# Reading an antibody interface with a Leptospira DUF167 protein

The starting design is an antibody Fv whose heavy chain sits over the end of a helix and the following loop on a DUF167 domain-containing protein from Leptospira.

Target: MKISIKVKANQKVQGLTFTSETECIAKLKSLPIKGKANQELVGLLAEHFGVTKKDIQIISGQLSNLKTVEILNLD

Starting Fv: VH: QVQLVQSGAEVKKPGASVKVSCKASGYTFTSRYIHWVRQAPGQGLEWMGWIDTGDGDTNYAQKVQGRVTMTADTSTSTAYMDLRSLRSDDTAVYYCARGFRRDERNVWGQGTTVTVSS VL: DIVMTQTPLSLSVTPGQPASISCKSSQSLLYSKGNIYLYWYLQKPGQPPQLLIYEVSIRDSGVPDRFSGSGSGTDFTLKISRVEAEDVGIYYCMQASQSPYTFGQGTKVEIK

A model of the two together, with the target as the first chain:
């Protein structure tokens, strides 16, 4: 499954808001330093979907607040 | 079919350790978290923590932090929960579970009774 | 830790009648209009728990539509529109909004 994510970094509160099955706004506590925000995003999505972090793949937008993420091994 | 099969009942003395196993089958073991939950006799459920079986990362409940170690052996598709410095109030049924937060295949192990008595 | 408080702790229901279980969290589970990680489990006698409802109101696969969940903030409710004999057991709410995940005390549902 592929989802489009708009990331808002450096927030006081962490959370996911799905605006549709495939569209999400992700609020992250990490500073907008690319490695940290991406790591936090992957962990948050892994816990949400109940899959391990290796199954959360950022397939585009690694350096952008607009990302496409693929979730593997959903059944 | 997705299955979690746990090791058998244990009787321990205070101060000892117990290691409970949870063998997974019917799915890709490294693609799902394993959670551990315990239930003291006649009591409610208590979450102990989870393990990301893909990379070994863990998150423990603070109440058991320092006494618990959760591990995963990907070669045998088996998760382990090791609880040390046992006390009588650790007497409980210990469950492993997958699909804990969201999954059509929410599956629990059968439970492992651990009795800690002097 | 977020404390989850269920009421009632015990419920005796005539078959075919509705049942309602309340779950109250010690802190709002609504941080910034994000997802609310509030769950309901049923533990039937002699069995491990099983998931009924996830994210407040979404039934797990195979859960009958007589089960419904609702609520927001600190106040959540599980309703059973018509209690059947197979619904006997202990119902738990659980939050996974922050570690540690915490369960309510449980509500025992019996047929009278």
């Amino acid at each position: 499954m592929k989802i489009s994510i708009k990331v808002k970094a450096n927030q006081k509160v962490q959370g996911l808001t799905f605006t549709s099955e495939t569209e999400c706004i992700a609020k992250l506590k990490s500073l907008p330093i690319k490695g940290k925000a991406n790591q936090e995003l992957v962990g948050l999505l892994a816990e949400h979907f109940g899959v391990t972090k290796k199954d959360i793949q950022i397939i585009s937008g690694q350096l952008s607040n607009l990302k496409t993420v693929e979730i593997l091994n959903l059944d | 079919q997705v299955q979690l099969v746990q090791s058998g009942a244990e009787v321990k003395k205070p101060g000892a350790s117990v290691k409970v196993s949870c063998k997974a089958s019917g799915y890709t073991f490294t693609s799902r978290y394993i959670h551990w939950v315990r239930q003291a006799p006649g009591q409610g459920l208590e979450w102990m923590g989870w393990i990301d079986t893909g990379d070994g990362d863990t998150n423990y409940a603070q109440k058991v932090q320092g006494r618990v170690t959760m591990t995963a052996d990907t070669s045998t598709s088996t998760a382990y929960m090791d609880l040390r410095s046992l006390r009588s109030d650790d007497t409980a049924v210990y469950y492993c579970a997958r699909g804990f937060r969201r999954d059509e295949r929410n599956v629990w192990g059968q439970g492992t009774t651990v009795t800690v008595s002097s | 830790d977020i404390v989850m408080t269920q009421t009632p702790l015990s419920l005796s229901v005539t078959p075919g009648q509705p049942a309602s279980i309340s779950c109250k969290s010690s802190q709002s589970l609504l941080y910034s209009k994000g997802n609310i990680y509030l769950y309901w489990y049923l533990q039937k006698p002699g069995q491990p728990p099983q998931l009924l409802i996830y994210e407040v109101s979404i039934r797990d696969s195979g859960v009958p539509d007589r089960f419904s969940g609702s609520g927001s903030g600190t106040d959540f409710t599980l309703k059973i529109s018509r209690v059947e004999a197979e619904d006997v057991g202990i119902y738990y709410c659980m939050q996974a909004s922050q570690s540690p995940y915490t369960f309510g005390q449980g509500t025992k549902v019996e047929i009278k």

Every structure and outcome here is computed rather than measured. Numbering runs sequentially along each chain.

Heavy-chain Asp52, Asp55 and Asp57 surround target Lys53, while heavy-chain Ser31 pairs backbones with target Thr52. Heavy-chain Tyr33 and Trp50 lie against target Glu47, and the light chain reaches target His48 and Leu16.

## 1. Heavy-chain T30E and light-chain Y37I

This mutant should bind less avidly than the starting design, which stays the working design. Heavy-chain Thr30 hydrogen-bonds through its backbone to target Thr52, and light-chain Tyr37 bonds to target His48. The mutant cannot be placed reliably, so either change could be responsible.

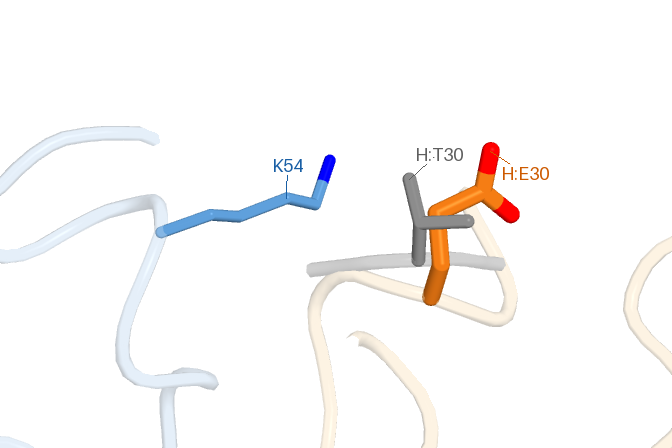
Heavy-chain T30E beside target Lys54, with the old side chain gray, the new one orange and target residues blue. Each close-up shows one of several predicted models, with close polar atoms joined by dashes; the text follows the consensus of the predictions, so the two can differ.

## 2. Heavy-chain D52Y and D55W

My guess is that D52Y with D55W weakens binding greatly. Both heavy-chain aspartates form salt bridges with target Lys53. No dependable pose emerges, but bulky neutral rings would plausibly crowd the lysine while removing its charge partners.

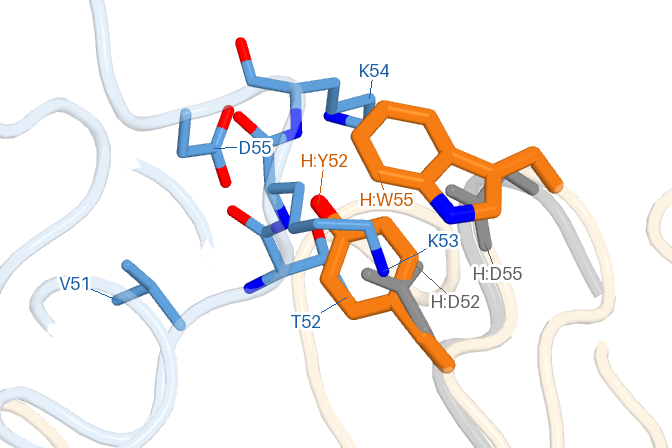
Heavy-chain D52Y and D55W laid onto the earlier pose, near target Thr52, Lys53 and Lys54.

## 3. Heavy-chain D103L

D103L is expected to improve binding, and it joins the working design. In CDR-H3, Asp103 only grazes target Asp75, whereas leucine nestles against target Phe49 and Leu74. Covering that hydrophobic patch and removing an acid near another acid probably both help. Elsewhere, heavy-chain Trp50 and Arg101 gain hydrogen bonds to target Glu47, while heavy-chain Ser31 lets go of target Asn73.

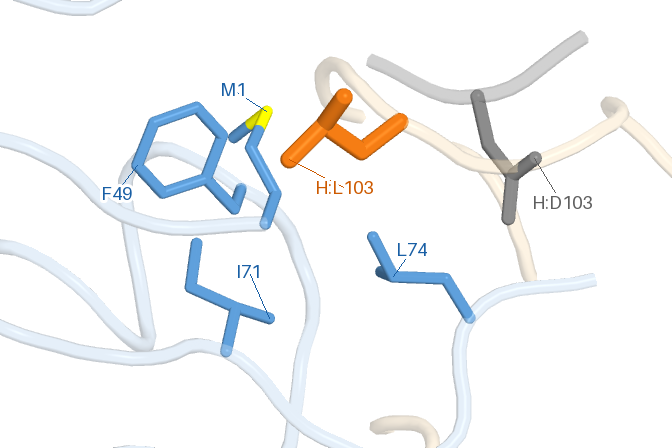
Heavy-chain D103L near target Phe49 and Leu74, with the old binder laid onto the new pose.

## 4. Heavy-chain Y33I and L103H

The Y33I/L103H mutant should bind far less avidly than the working design. Heavy-chain Tyr33 covers target Ala46, Val51 and Thr52, and heavy-chain Leu103 covers the hydrophobic patch. Smaller isoleucine and more polar histidine could each spoil that packing, though the new arrangement is uncertain.

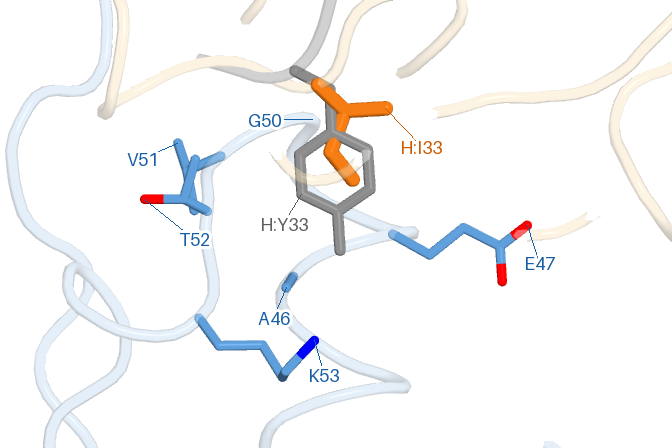
Heavy-chain Y33I near target Ala46, Val51 and Thr52.

## 5. Light-chain Y31M

I expect Y31M to weaken binding. The CDR-L1 tyrosine rests on target Val13, while methionine finds no lasting contact. The ring may matter for that contact or for supporting its own loop; this mutant cannot distinguish the two.

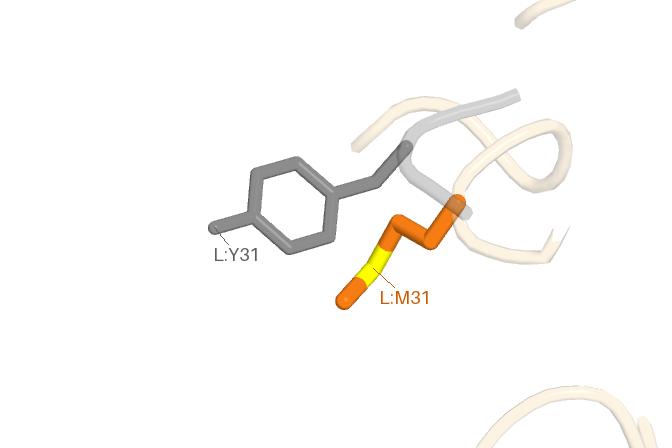
Light-chain Y31M, with the old binder laid onto the new pose and no target residue close enough to draw.

## 6. Heavy-chain D52N and G54D

Together, D52N and G54D are expected to weaken binding sharply. Asparagine keeps the size of heavy-chain Asp52 but cannot salt-bridge to target Lys53. G54D adds a side chain where glycine skims target Thr52 and Lys54, possibly straining CDR-H2. Without a trustworthy pose, both explanations stay open.

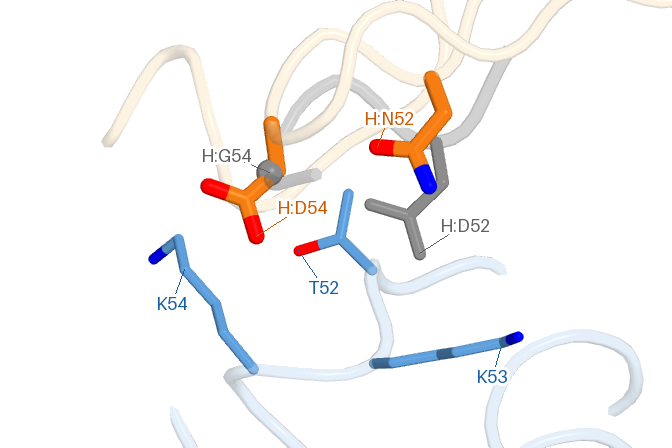
Heavy-chain D52N and G54D beside target Thr52, Lys53 and Lys54.

## 7. Heavy-chain T53N and L103Y

This mutant should bind less tightly than the working design. Heavy-chain Tyr103 keeps the hydrophobic contacts and adds a backbone hydrogen bond with target Asp75. However, heavy-chain Asn53 loses threonine's faint touch on target Thr52, and heavy-chain Thr30 and Tyr33 also lose contacts there. Those losses may outweigh the gains, which include a bond from heavy-chain Asp52 to the same target threonine.

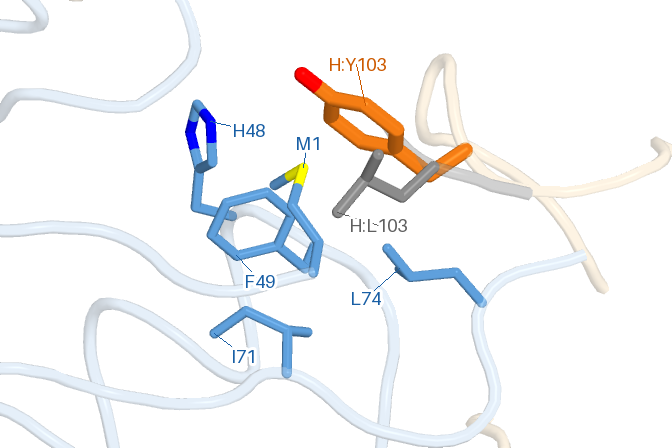
Heavy-chain L103Y near target Phe49, Ile71 and Leu74.

## 8. Heavy-chain Y33E

My prediction is that Y33E weakens binding severely. The mutant has no reliable pose, but this time the effect belongs to one change. Glutamate probably cannot replace the ring's broad contact with target Ala46, Val51 and Thr52, and it would put negative charge near target Glu47.

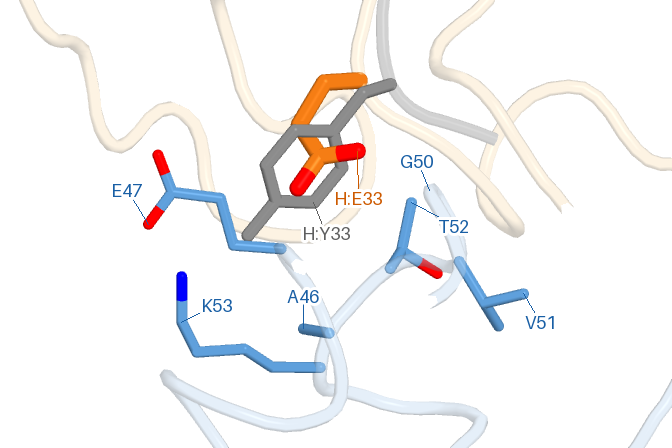
Heavy-chain Y33E laid onto the earlier pose, near target Ala46, Glu47 and Val51.

## 9. Heavy-chain T30R and light-chain N35H

T30R with N35H is expected to weaken binding considerably. In the working design, heavy-chain Thr30 hydrogen-bonds to target Thr52 and Lys54, and light-chain Asn35 pairs backbones with target Leu16. Arginine might repel that lysine, but the pose is unsettled and the histidine could equally be responsible.

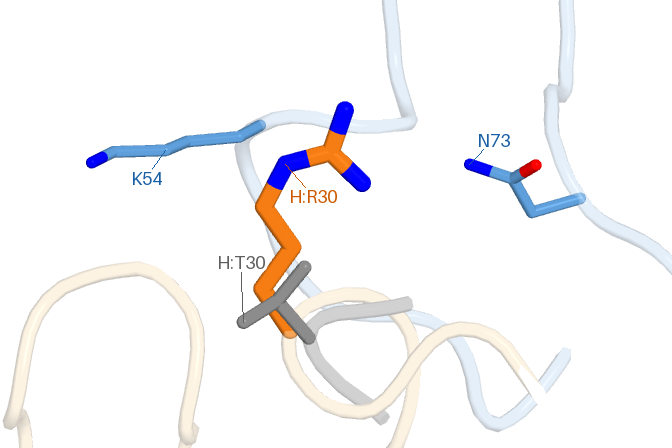
Heavy-chain T30R near target Lys54 and Asn73.

## 10. Heavy-chain G54Y and E104S

The G54Y/E104S mutant should bind more avidly, so both changes carry forward. Heavy-chain Tyr54 lies across target Thr52, Lys53 and Lys54, surface that glycine leaves largely open. Heavy-chain Ser104 only brushes target Phe49 and Gly50, where glutamate presses on Gly50.

Heavy-chain Arg32 gains a salt bridge with target Asp55, and heavy-chain Arg101 trades packing on target Glu47 for a bond to target His48's backbone. Light-chain Tyr31 leaves target Val13, so that contact looks dispensable. An aromatic ring suits the long hydrocarbon stems of lysines, but neither change is tested alone.

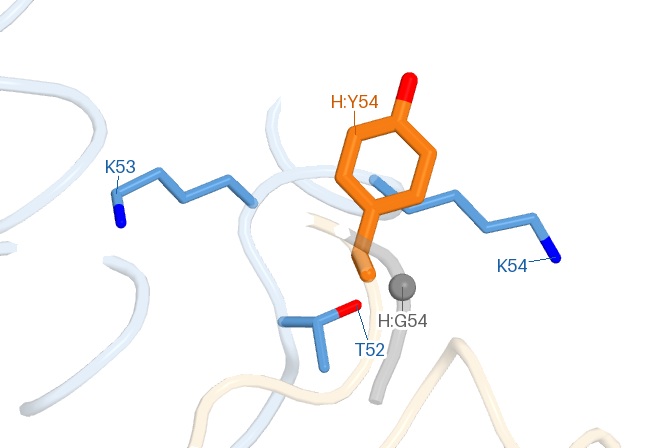
Heavy-chain G54Y beside target Thr52, Lys53 and Lys54.

## 11. Heavy-chain D52Q and light-chain K33Y

My guess is that this pair weakens binding drastically. Light-chain Lys33 scarcely reaches target Leu16, whereas heavy-chain Asp52 engages both the backbone and the charge of target Lys53. That makes the longer, neutral glutamine my main suspect, although there is no credible pose to check.

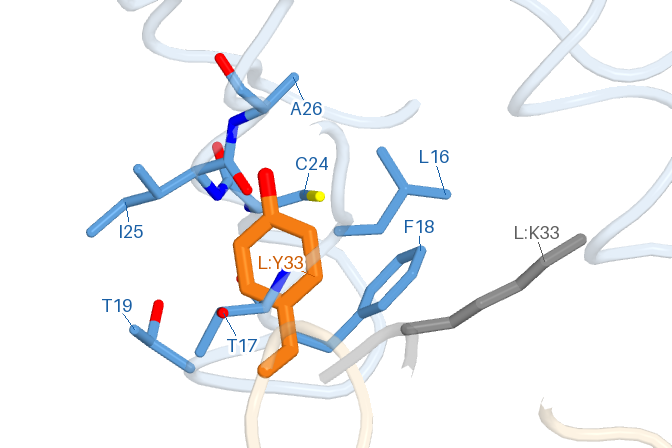
Light-chain K33Y laid onto the earlier pose, near target Leu16, Thr17 and Phe18.

## 12. Heavy-chain T28K

T28K is expected to weaken binding. Threonine makes only glancing contact with target Lys54, and lysine brings a like charge close to it. Heavy-chain Ser31 also loses its hydrogen bond to that target lysine, which fits repulsion disturbing this edge.

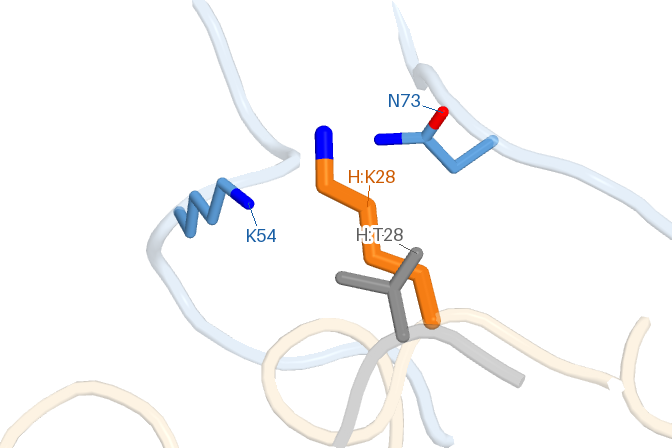
Heavy-chain T28K near target Lys54 and Asn73.

## 13. Heavy-chain R32G and L103F

This mutant should bind much more weakly than the working design. Heavy-chain Arg32 salt-bridges to target Asp55 and bonds to the backbone of target Asn73, out of glycine's reach. Phenylalanine stays hydrophobic but might fit target Phe49 and Leu74 differently from leucine. The pose is too uncertain to divide the blame.

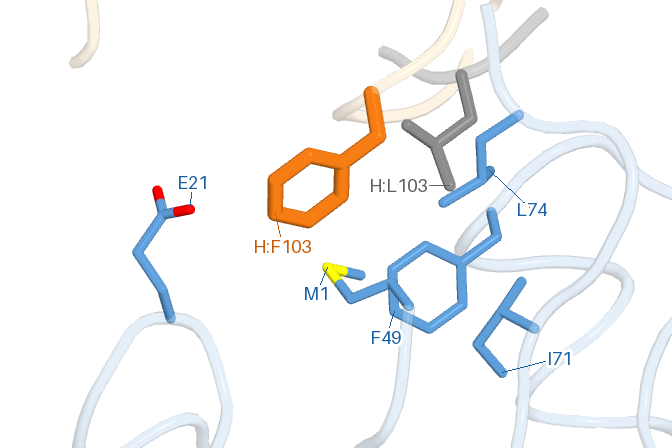
Heavy-chain L103F near target Met1, Phe49 and Leu74.

## 14. Heavy-chain R32Y

I predict that R32Y weakens binding greatly. Tyrosine leans on target Val51 but gives up arginine's bonds to target Asp55 and Asn73. Heavy-chain Arg98 also loses its salt bridge with target Asp75, and heavy-chain Tyr54 slips off target Lys53. The arginine appears to organize a polar network that packing cannot replace.

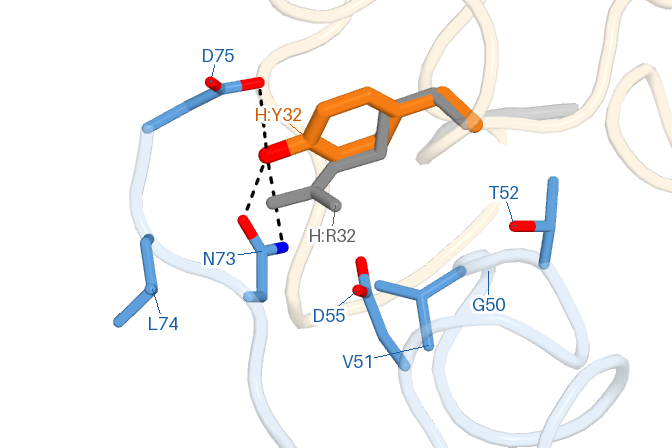
Heavy-chain R32Y among target Val51, Asp55, Asn73 and Asp75.

## 15. Light-chain K33H

K33H is expected to leave binding about as is, and the working design keeps lysine. Histidine swaps a marginal touch on target Leu16 for packing against target Phe18. The contacts do not explain why this brings no clear gain.

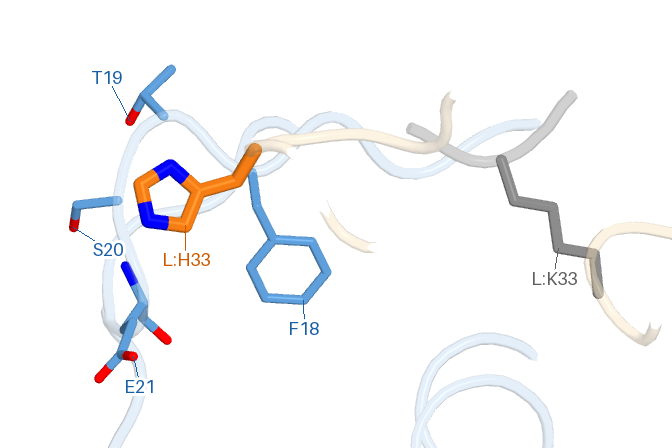
Light-chain K33H near target Phe18 and Thr19, with the old binder laid onto the new pose.

## 16. Heavy-chain L103R and light-chain Y37F

The L103R/Y37F mutant should bind more avidly than the working design, and both changes are kept. Heavy-chain Arg103 leaves target Phe49 but still lies against target Leu74, and it hydrogen-bonds to the backbone of target Asp75. A long stem with a charged tip plausibly suits this boundary between hydrophobic and acidic surface.

Light-chain Phe37 keeps its ring on target His48 without tyrosine's hydrogen bond. Heavy-chain Thr30 gains packing on target Lys54, while heavy-chain Arg32 loses its bridge to target Asp55. Either change could drive the predicted gain.

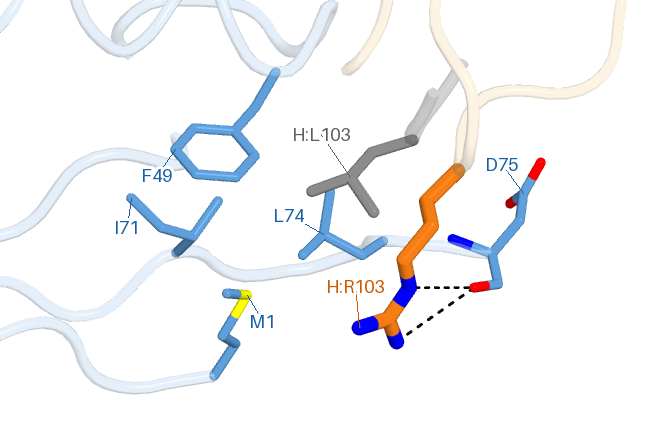
Heavy-chain L103R near target Phe49, Leu74 and Asp75.

## What this target wants

Mutant 16 is the best overall, predicted to bind far better than the start. It carries heavy-chain G54Y, D103R and E104S, plus light-chain Y37F.

Final Fv: VH: QVQLVQSGAEVKKPGASVKVSCKASGYTFTSRYIHWVRQAPGQGLEWMGWIDTYDGDTNYAQKVQGRVTMTADTSTSTAYMDLRSLRSDDTAVYYCARGFRRRSRNVWGQGTTVTVSS VL: DIVMTQTPLSLSVTPGQPASISCKSSQSLLYSKGNIFLYWYLQKPGQPPQLLIYEVSIRDSGVPDRFSGSGSGTDFTLKISRVEAEDVGIYYCMQASQSPYTFGQGTKVEIK

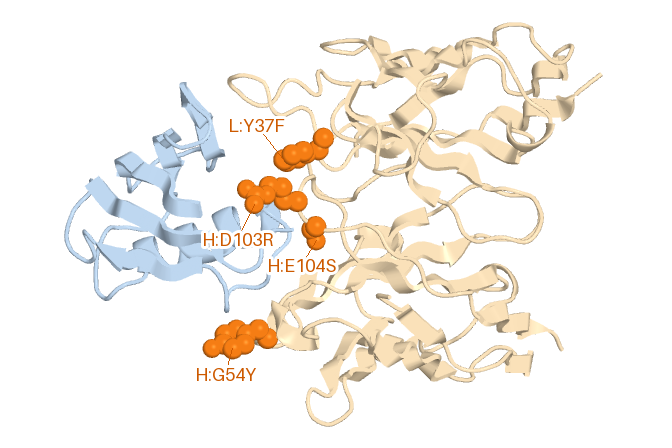
The final complex, with the target pale blue, the binder pale orange and side chains that differ from the start as orange spheres.

The predictions favor a heavy chain built around the target loop from Gly50 to Asp55. That means aspartates at heavy-chain 52, 55 and 57 facing target Lys53, tyrosine at heavy-chain 33, and arginine at heavy-chain 32 reaching target Asn73 and a nearby acid, Asp75 in the final complex.

At heavy-chain 103, they favor leucine over aspartate, probably for its packing on target Phe49 and Leu74. Arginine there does better still when paired with phenylalanine at light-chain 37, against target His48. Tyrosine at heavy-chain 54 and serine at 104 are likewise favored as a pair.

They disfavor lysine at heavy-chain 28 beside target Lys54, an acid at heavy-chain 33, methionine at light-chain 31, and replacing heavy-chain Arg32. Every mutant lacking heavy-chain Asp52 is also predicted to bind far more weakly. Each carries a second change, but the cautious reading is to keep a short acid facing target Lys53.